Biochemist: A lysine on one of the target's helices sits amid aromatic rings from the antibody. What are the two molecules?

Structural biologist: The protein with UniProt accession Q0ATU2 and an antibody Fv. All structures and outcomes here are predicted, not measured.

Biochemist: The target's sequence is: MLDKKARIRTSREYRNVFEKGKRLSGRFLIIYYVENALDNNRFGFITNKKIGMAVIRNRIKRQLRAIVREYQGQVKNKHDIVLVARAGIGKSSFEGMEKDYIAIMKKAGLFARNANKID

The starting Fv is: VH: EVQLVESGGGLVQPGGSLRLSCAASGFTVSDNYMNWVRQAPGKGLEWVSIIYSRGSTDYASWAKGRFTISRDNSKNTLYLQMNSLRAEDTAVYYCAREYGSWEYYFDLWGQGTLVTVSS VL: AYDMTQSPSTLSASVGDRVTITCQASQSIDSWLAWYQQKPGKAPKLLIHKASSLESGVPSRFKGSGSGTEFTLTISSLQPDDFATYYCQQYDSYSGEAYTFGGGTKVEIK

The two are predicted to dock like this:
Amino acid sequence: MLDKKARIRTSREYRNVFEKGKRLSGRFLIIYYVENALDNNRFGFITNKKIGMAVIRNRIKRQLRAIVREYQGQVKNKHDIVLVARAGIGKSSFEGMEKDYIAIMKKAGLFARNANKID
Amino acid sequence: EVQLVESGGGLVQPGGSLRLSCAASGFTVSDNYMNWVRQAPGKGLEWVSIIYSRGSTDYASWAKGRFTISRDNSKNTLYLQMNSLRAEDTAVYYCAREYGSWEYYFDLWGQGTLVTVSS
Amino acid sequence: AYDMTQSPSTLSASVGDRVTITCQASQSIDSWLAWYQQKPGKAPKLLIHKASSLESGVPSRFKGSGSGTEFTLTISSLQPDDFATYYCQQYDSYSGEAYTFGGGTKVEIK
Repeated sequence: MLDKKARIRTSREYRNVFEKGKRLSGRFLIIYYVENALDNNRFGFITNKKIGMAVIRNRIKRQLRAIVREYQGQVKNKHDIVLVARAGIGKSSFEGMEKDYIAIMKKAGLFARNANKID
Repeated sequence: EVQLVESGGGLVQPGGSLRLSCAASGFTVSDNYMNWVRQAPGKGLEWVSIIYSRGSTDYASWAKGRFTISRDNSKNTLYLQMNSLRAEDTAVYYCAREYGSWEYYFDLWGQGTLVTVSS
Repeated sequence: AYDMTQSPSTLSASVGDRVTITCQASQSIDSWLAWYQQKPGKAPKLLIHKASSLESGVPSRFKGSGSGTEFTLTISSLQPDDFATYYCQQYDSYSGEAYTFGGGTKVEIK
């Protein structure tokens, strides 16, 4: 997973993103994002009970963390970003989640120029 | 040059099975997101399924469980296995290449193959 | 369900006419919309992406416009090669199991 300093950890940190951040919806994800005062990005992950049982929610969280980890070097710095899994995400494959993440991050303007097509 | 050629369509009875093929030339199937899209006679376009560059798959909900997308990288060919066919599956089936890693629109289409499901 | 609605379903026009086709989304899709042209017996051909960006090789008489929920495809001077069916497709997001294509607009010779 991400380095500990790249994780949103406290309820206060999550609330700040939800209350002050921008919101964009994708096919399987919603992101909330806001500039932070740090030198780095921080990521948070939310799966609610509507997605399924705990084992399913934990699998989705692991998959989303893996996706974020792969592309974190391409994300513009100084942002707190919360990924909220939508109820239909359980129907998506890993690459479907990845595609959705890339699309929504580009629409948000959070990726650097090189985050286009996966070869 | 760069093209997609579907084959394997035909007449089949309800409940039957059929496997469609899509041969690609001028580019590598496994470097791209490949899709099936269908069109019932006199009707519009309907997305069916996607296979991602690393082999994950996703389906329209009505196709999941009955249709299986796959590929053979050594033959540079995409497949659609269709089982438990119904009259409403009668359509021209197109394979299509998706533009970019974050978009859901198609820059290259095959000519299509007709599937007729009739008693 | 999440839908795209095209109008009109059929349009009769003469060579040289200005033709306008409308596509409406059930919710805002910003500018994430594509237009396709399909001639009888042929596959669809991509004309426009991101509402207004012409694909390479597409004649300049084709113009896409709009954002949010309402989009138009305009052909400024209809040519014989333009008699076809036109489809819009949204690619912003899906809600559940909605299909992404409009129902199509057939442009016929008057």

Numbering is sequential along each chain. Binder residues carry VH or VL, and the rest are the target's. How do they meet?

Structural biologist: That lysine, Lys99, lies against VH Tyr33, Tyr52 and Tyr104 and forms a salt bridge with VH Glu98. The backbone of VH Arg54, Gly55 and Ser56 hydrogen-bonds to Glu95, while VL Trp32 and Asp92 meet Lys107.

Biochemist: The first candidate has VH Y33W, S53R and L108Y. VH Tyr33 rests on Lys99, VH Ser53 grazes Glu95, and VH Leu108 has no lasting contact. What happens?

Structural biologist: It ranks level with the start, which remains the incumbent. The tryptophan still rests on Lys99, so either ring seems to serve, and the arginine only brushes Glu95 and Asp119.

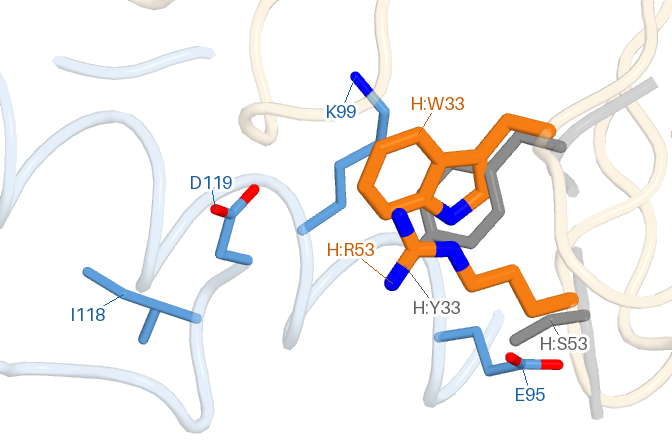
VH Y33W and S53R near target Glu95, Lys99 and Asp119, with old side chains gray, new ones orange and target residues blue. These views use one predicted model apiece and draw its polar contacts as dashes; the text counts only contacts that most of the models share.

Biochemist: What about VH S53R and L108Y with G100D, at a CDR-H3 glycine that has no regular partner?

Structural biologist: That ranks lower, and no reliable pose emerges. The aspartate is the likeliest cause, perhaps through its charge or by restricting the loop, but it is not tested alone.

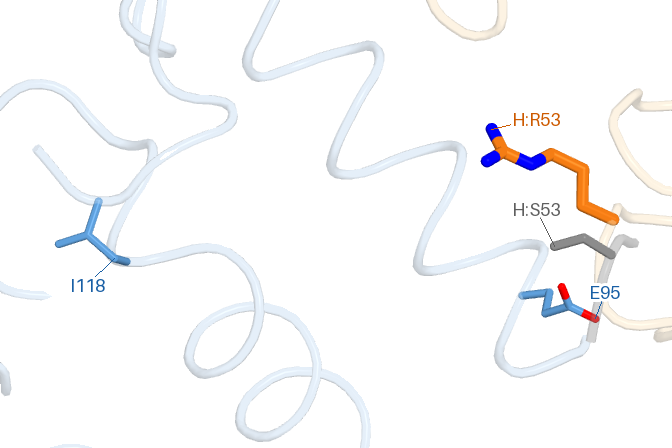
VH S53R near target Glu95 and Ile118.

Biochemist: And VH S53R and L108Y with I50V, where the isoleucine makes no sustained contact?

Structural biologist: The rank holds. The valine and tyrosine find no partner, and the arginine merely skims Glu95.

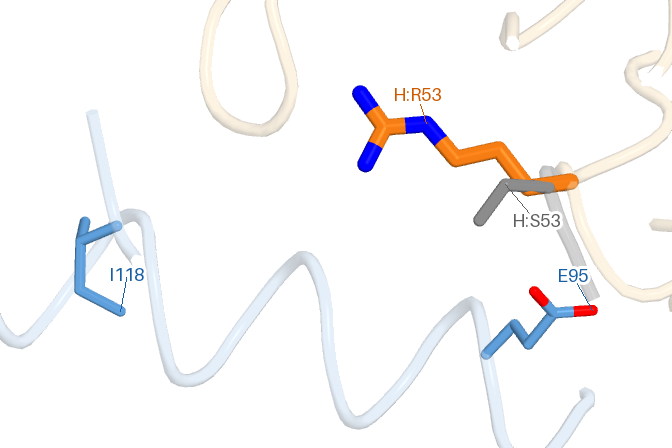
VH S53R with target Glu95 and Ile118.

Biochemist: Suppose VH S53R, at the serine beside Glu95, comes alone.

Structural biologist: It ranks higher and becomes the incumbent. VH Arg53 forms a salt bridge with Asp119, the target's last residue, and VL Ser93 and Gly96 pick up Arg27. The charge pair plausibly explains the gain. The earlier combinations lack it, though their contacts don't show why.

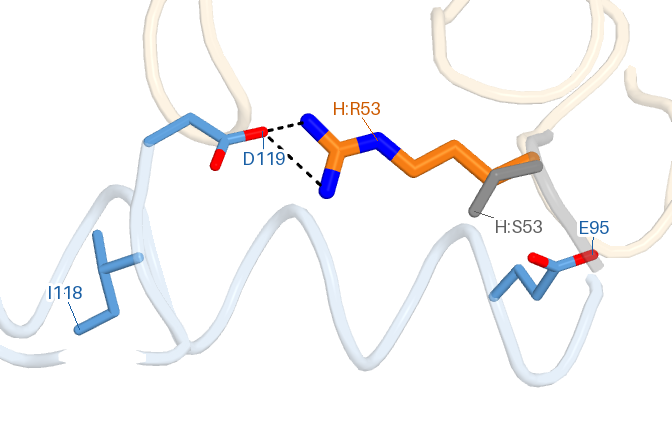
VH S53R with target Glu95, Ile118 and Asp119.

Biochemist: Next, VH L108Y accompanies VL Y94W, whose tyrosine lies against Ser25.

Structural biologist: No real change in rank. The tryptophan only brushes Gly26, Arg27 and Arg86, and VL Ser93 leaves Arg27. The larger ring apparently finds no snug seat.

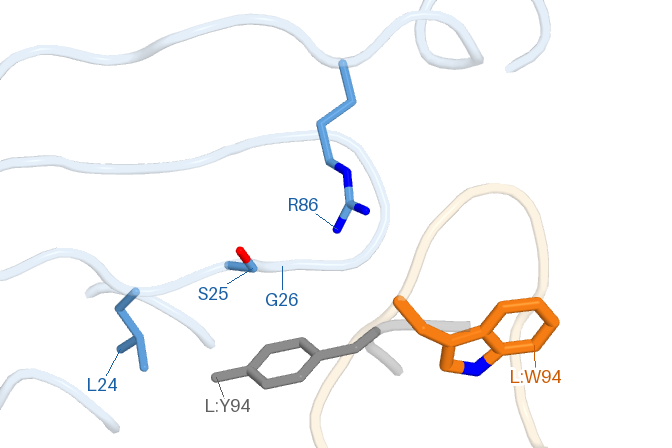
VL Y94W near target Ser25, Gly26 and Arg86.

Biochemist: How about VH S101E, E103Q and L108Y? VH Ser101 hydrogen-bonds to the Asp119 backbone, and VH Glu103 grazes Lys99.

Structural biologist: This candidate roughly ties. VH Glu101 settles against Ile118, possibly offsetting the lost bond, and the glutamine stays at the fringe of Lys99.

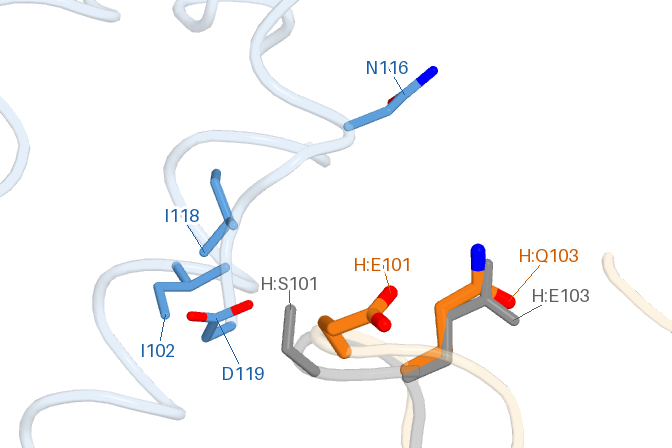
VH S101E and E103Q near target Ile102, Ile118 and Asp119.

Biochemist: And VH S101N, replacing that same hydrogen-bonding serine, with VH L108Y?

Structural biologist: It probably ranks lower. The asparagine loses the bond to Asp119 and hardly reaches Lys99, so unlike glutamate it seems to get little in return.

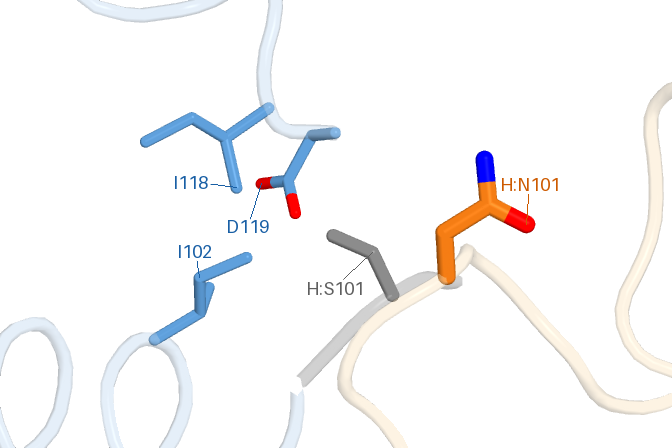
VH S101N near target Ile102, Ile118 and Asp119.

Biochemist: What does VH L108Y do alone, given that the leucine is off the interface?

Structural biologist: It leaves the rank about where it is. The tyrosine doesn't engage the target either, which presumably explains that.

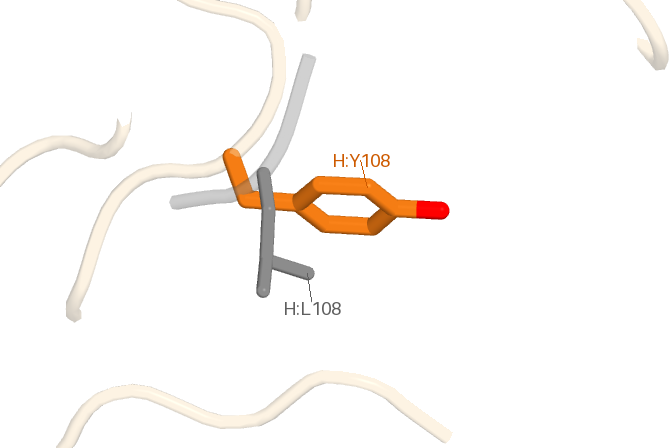
VH L108Y, with no target residue near enough to draw.

Biochemist: Now take VH D58E, S61D, Y99G and L108Y with VL Y91W. VH Asp58 hydrogen-bonds to target Ser93, VL Tyr91 grazes Lys107, and the others have no lasting contacts.

Structural biologist: That ranks far higher, and all five mutations carry forward. The pose shifts: VH Glu58 forms a salt bridge with Arg27, VL Trp91 lies against Gly26 and Arg27, and VH Tyr104 meets Arg27 and hydrogen-bonds to Asp100. VL Asp92 gives up Lys107, and VL Tyr94 leaves Ser25. Surrounding an arginine with a carboxylate and aromatic rings is a likely source of the gain, but no single mutation can claim it.

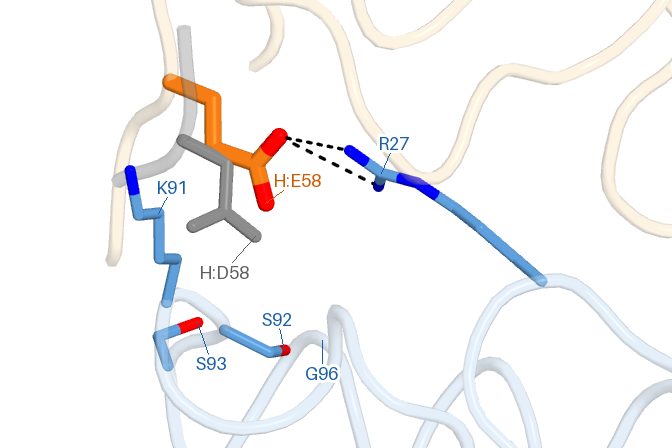
VH D58E with target Arg27, Lys91 and Ser93.

Biochemist: Then VH S56H and E98Q with VL W32E? VH Ser56 hydrogen-bonds to Glu95, and VH Glu98 pairs with Lys99. VL Trp32 covers Leu24, Ala103, Ile104 and Lys107 and bonds to the Ser25 backbone.

Structural biologist: Far lower, and in a different pose. VH His56 moves to Gln72, VL Glu32 pairs with Arg62, and VH Gln98 has no partner. Removing a polar anchor, a charge pair and a broad hydrophobic contact together probably leaves too little to hold the original site.

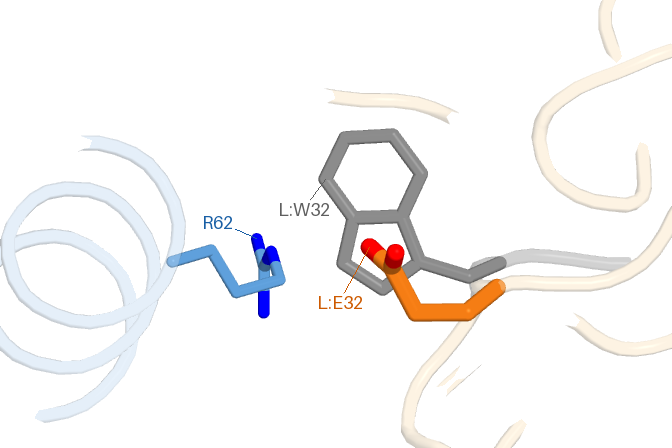
VL W32E with target Arg62, the old binder overlaid on the new pose.

Biochemist: Consider VH G99Y and S101E with VL K50E. The glycine has no partner, the serine skims Lys106, and the lysine lies against Lys107.

Structural biologist: It ranks alongside the incumbent, which stays. VL Glu50 forms a salt bridge with Lys107, but VH Glu101 sits against the similarly negative Asp119, so attraction and repulsion may cancel. The restored tyrosine makes no sustained contact.

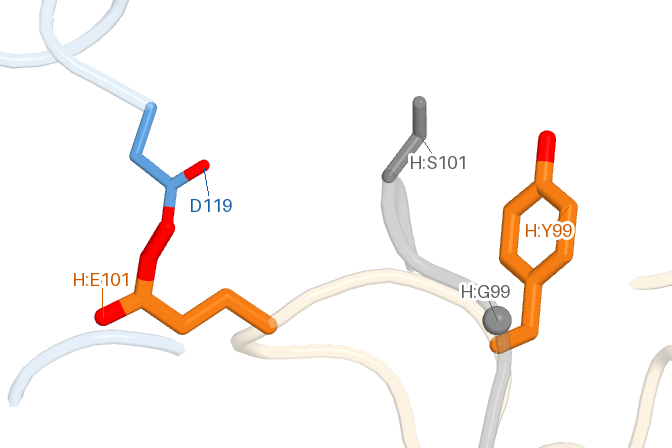
VH S101E and G99Y with target Asp119, the old binder overlaid on the new pose.

Biochemist: What of VH E103W? The glutamate now touches Lys99 and Ala103 and forms a salt bridge with Lys106.

Structural biologist: It ranks higher and takes over as incumbent. The tryptophan lies against Lys99 and Ile102, while the VH Ser101 backbone gains a hydrogen bond to Lys106. Covering the isoleucine and the lysine's hydrocarbon stem appears to be worth more than the lost salt bridge.

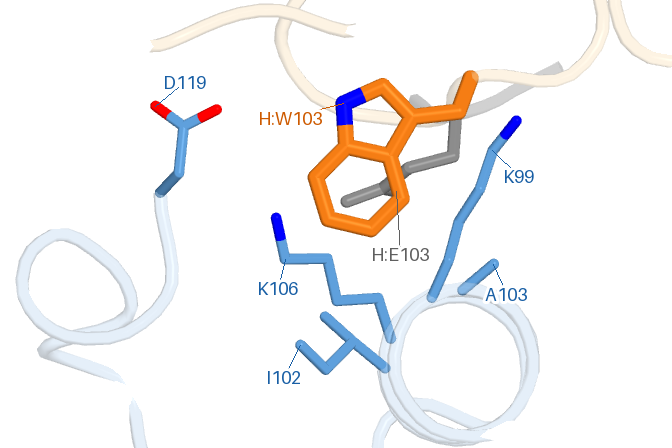
VH E103W with target Lys99, Ile102, Ala103 and Lys106.

Biochemist: Another candidate joins VH G100R and Y104R to VL Q27D and W91D. VH Gly100 grazes Asp119, and VL Gln27 grazes Arg86. VH Tyr104 contacts Arg27, Lys99, Asp100 and Ala103, and VL Trp91 covers Gly26, Arg27 and Arg86.

Structural biologist: It ranks far lower, with no dependable placement on the target. My inference is that charges substitute poorly for those central rings, especially an arginine between Arg27 and Lys99, though the four effects can't be separated.

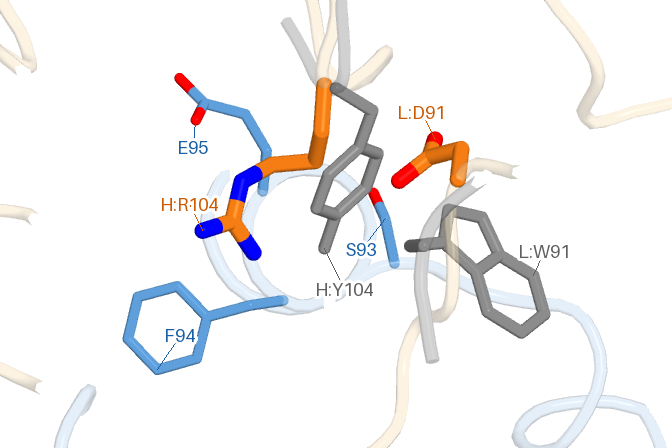
VH Y104R and VL W91D with target Ser93, Phe94 and Glu95, the old binder overlaid on the new pose.

Biochemist: And VH R54Y and Y104H with VL A98F? VH Arg54 holds Glu95 and pairs with target Glu98, VH Tyr104 has those same contacts, and VL Ala98 just reaches Arg27.

Structural biologist: Far lower again, and the pose is too uncertain to read. A lost charge pair, a smaller central ring or crowding near Arg27 could each contribute.

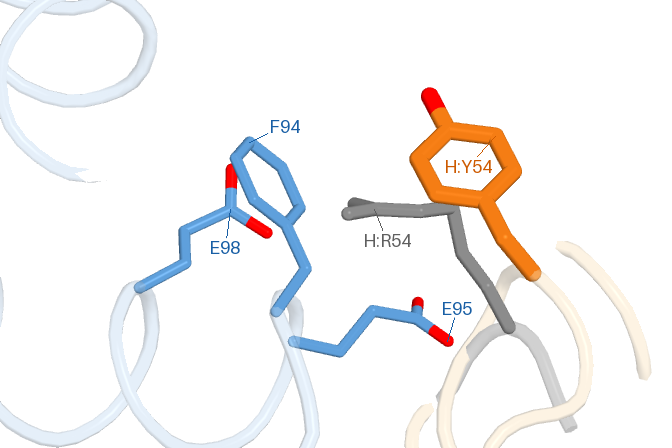
VH R54Y with target Phe94, Glu95 and Glu98.

Biochemist: What about VH D31S, G100K and W102E with VL K50D and S93E? VH Asp31 and VL Lys50 have no lasting contact in the incumbent, and VH Gly100 grazes Asp119. VH Trp102 rests on Lys106 and Lys107, and VL Ser93 on Arg27.

Structural biologist: It ranks slightly higher, so these mutations are kept. VL Glu93 forms a salt bridge with Arg86 and hydrogen-bonds to the backbone of Ala87 and Gly88. VL Asp50 pairs with Lys107, and VL Tyr2 bonds to Arg86. However, VH Glu102 only brushes Lys106, VL Asp30 loses Lys107, and some packing on Ala103 and Ile104 goes. VH Ser31 and Lys100 find no partner. The new charge pairs may narrowly outweigh the losses.

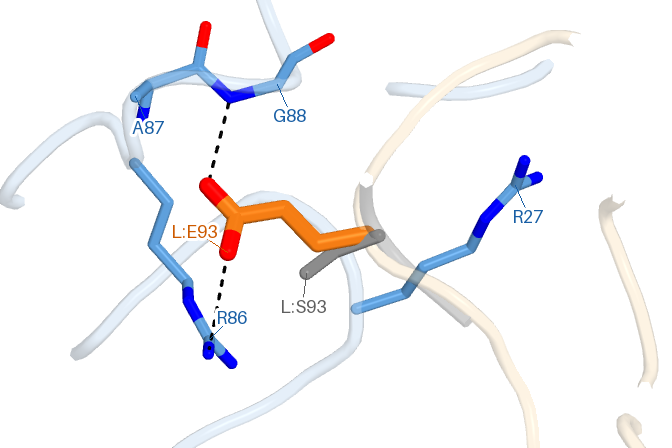
VL S93E with target Arg27, Arg86, Ala87 and Gly88.

Biochemist: Which design is best overall?

Structural biologist: That one, which ranks far higher than the start and has a confidently predicted interface: VH: EVQLVESGGGLVQPGGSLRLSCAASGFTVSSNYMNWVRQAPGKGLEWVSIIYRRGSTEYADWAKGRFTISRDNSKNTLYLQMNSLRAEDTAVYYCAREGKSEWYYFDYWGQGTLVTVSS VL: AYDMTQSPSTLSASVGDRVTITCQASQSIDSWLAWYQQKPGKAPKLLIHDASSLESGVPSRFKGSGSGTEFTLTISSLQPDDFATYYCQQWDEYSGEAYTFGGGTKVEIK

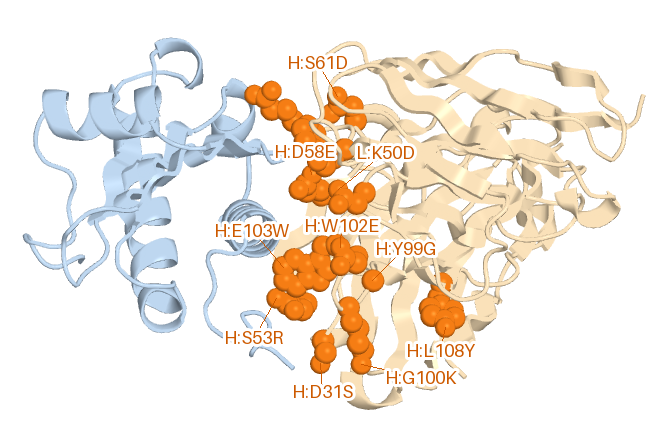
The whole final complex, with the target pale blue, the binder pale orange and side chains that differ from the start as orange spheres.

Biochemist: So what does this target want from a binder?

Structural biologist: The predictions favor meeting its basic side chains with both rings and acids. Lys99 takes aromatics at VH 33, 52, 103 and 104, plus VH Glu98. Arg27 takes VL Trp91, VH Tyr104 and VH Glu58. Lys107 takes VL Trp32 and Asp50, and Arg86 takes VL Trp91 and Glu93. On the acidic side, they favor the backbone of VH 54 to 56 and the VH Ser56 hydroxyl around Glu95, with VH Arg54 facing target Glu98. VH Arg53 helps when introduced alone, although its salt bridge is not among the final contacts.

They disfavor combinations that replace VH Tyr104, VL Trp32 or VL Trp91 with charged or smaller polar residues, though each such loss comes with other mutations. Acids at VH 100 or 101, near Asp119, show no benefit, and neither does a larger side chain away from the interface at VH 108.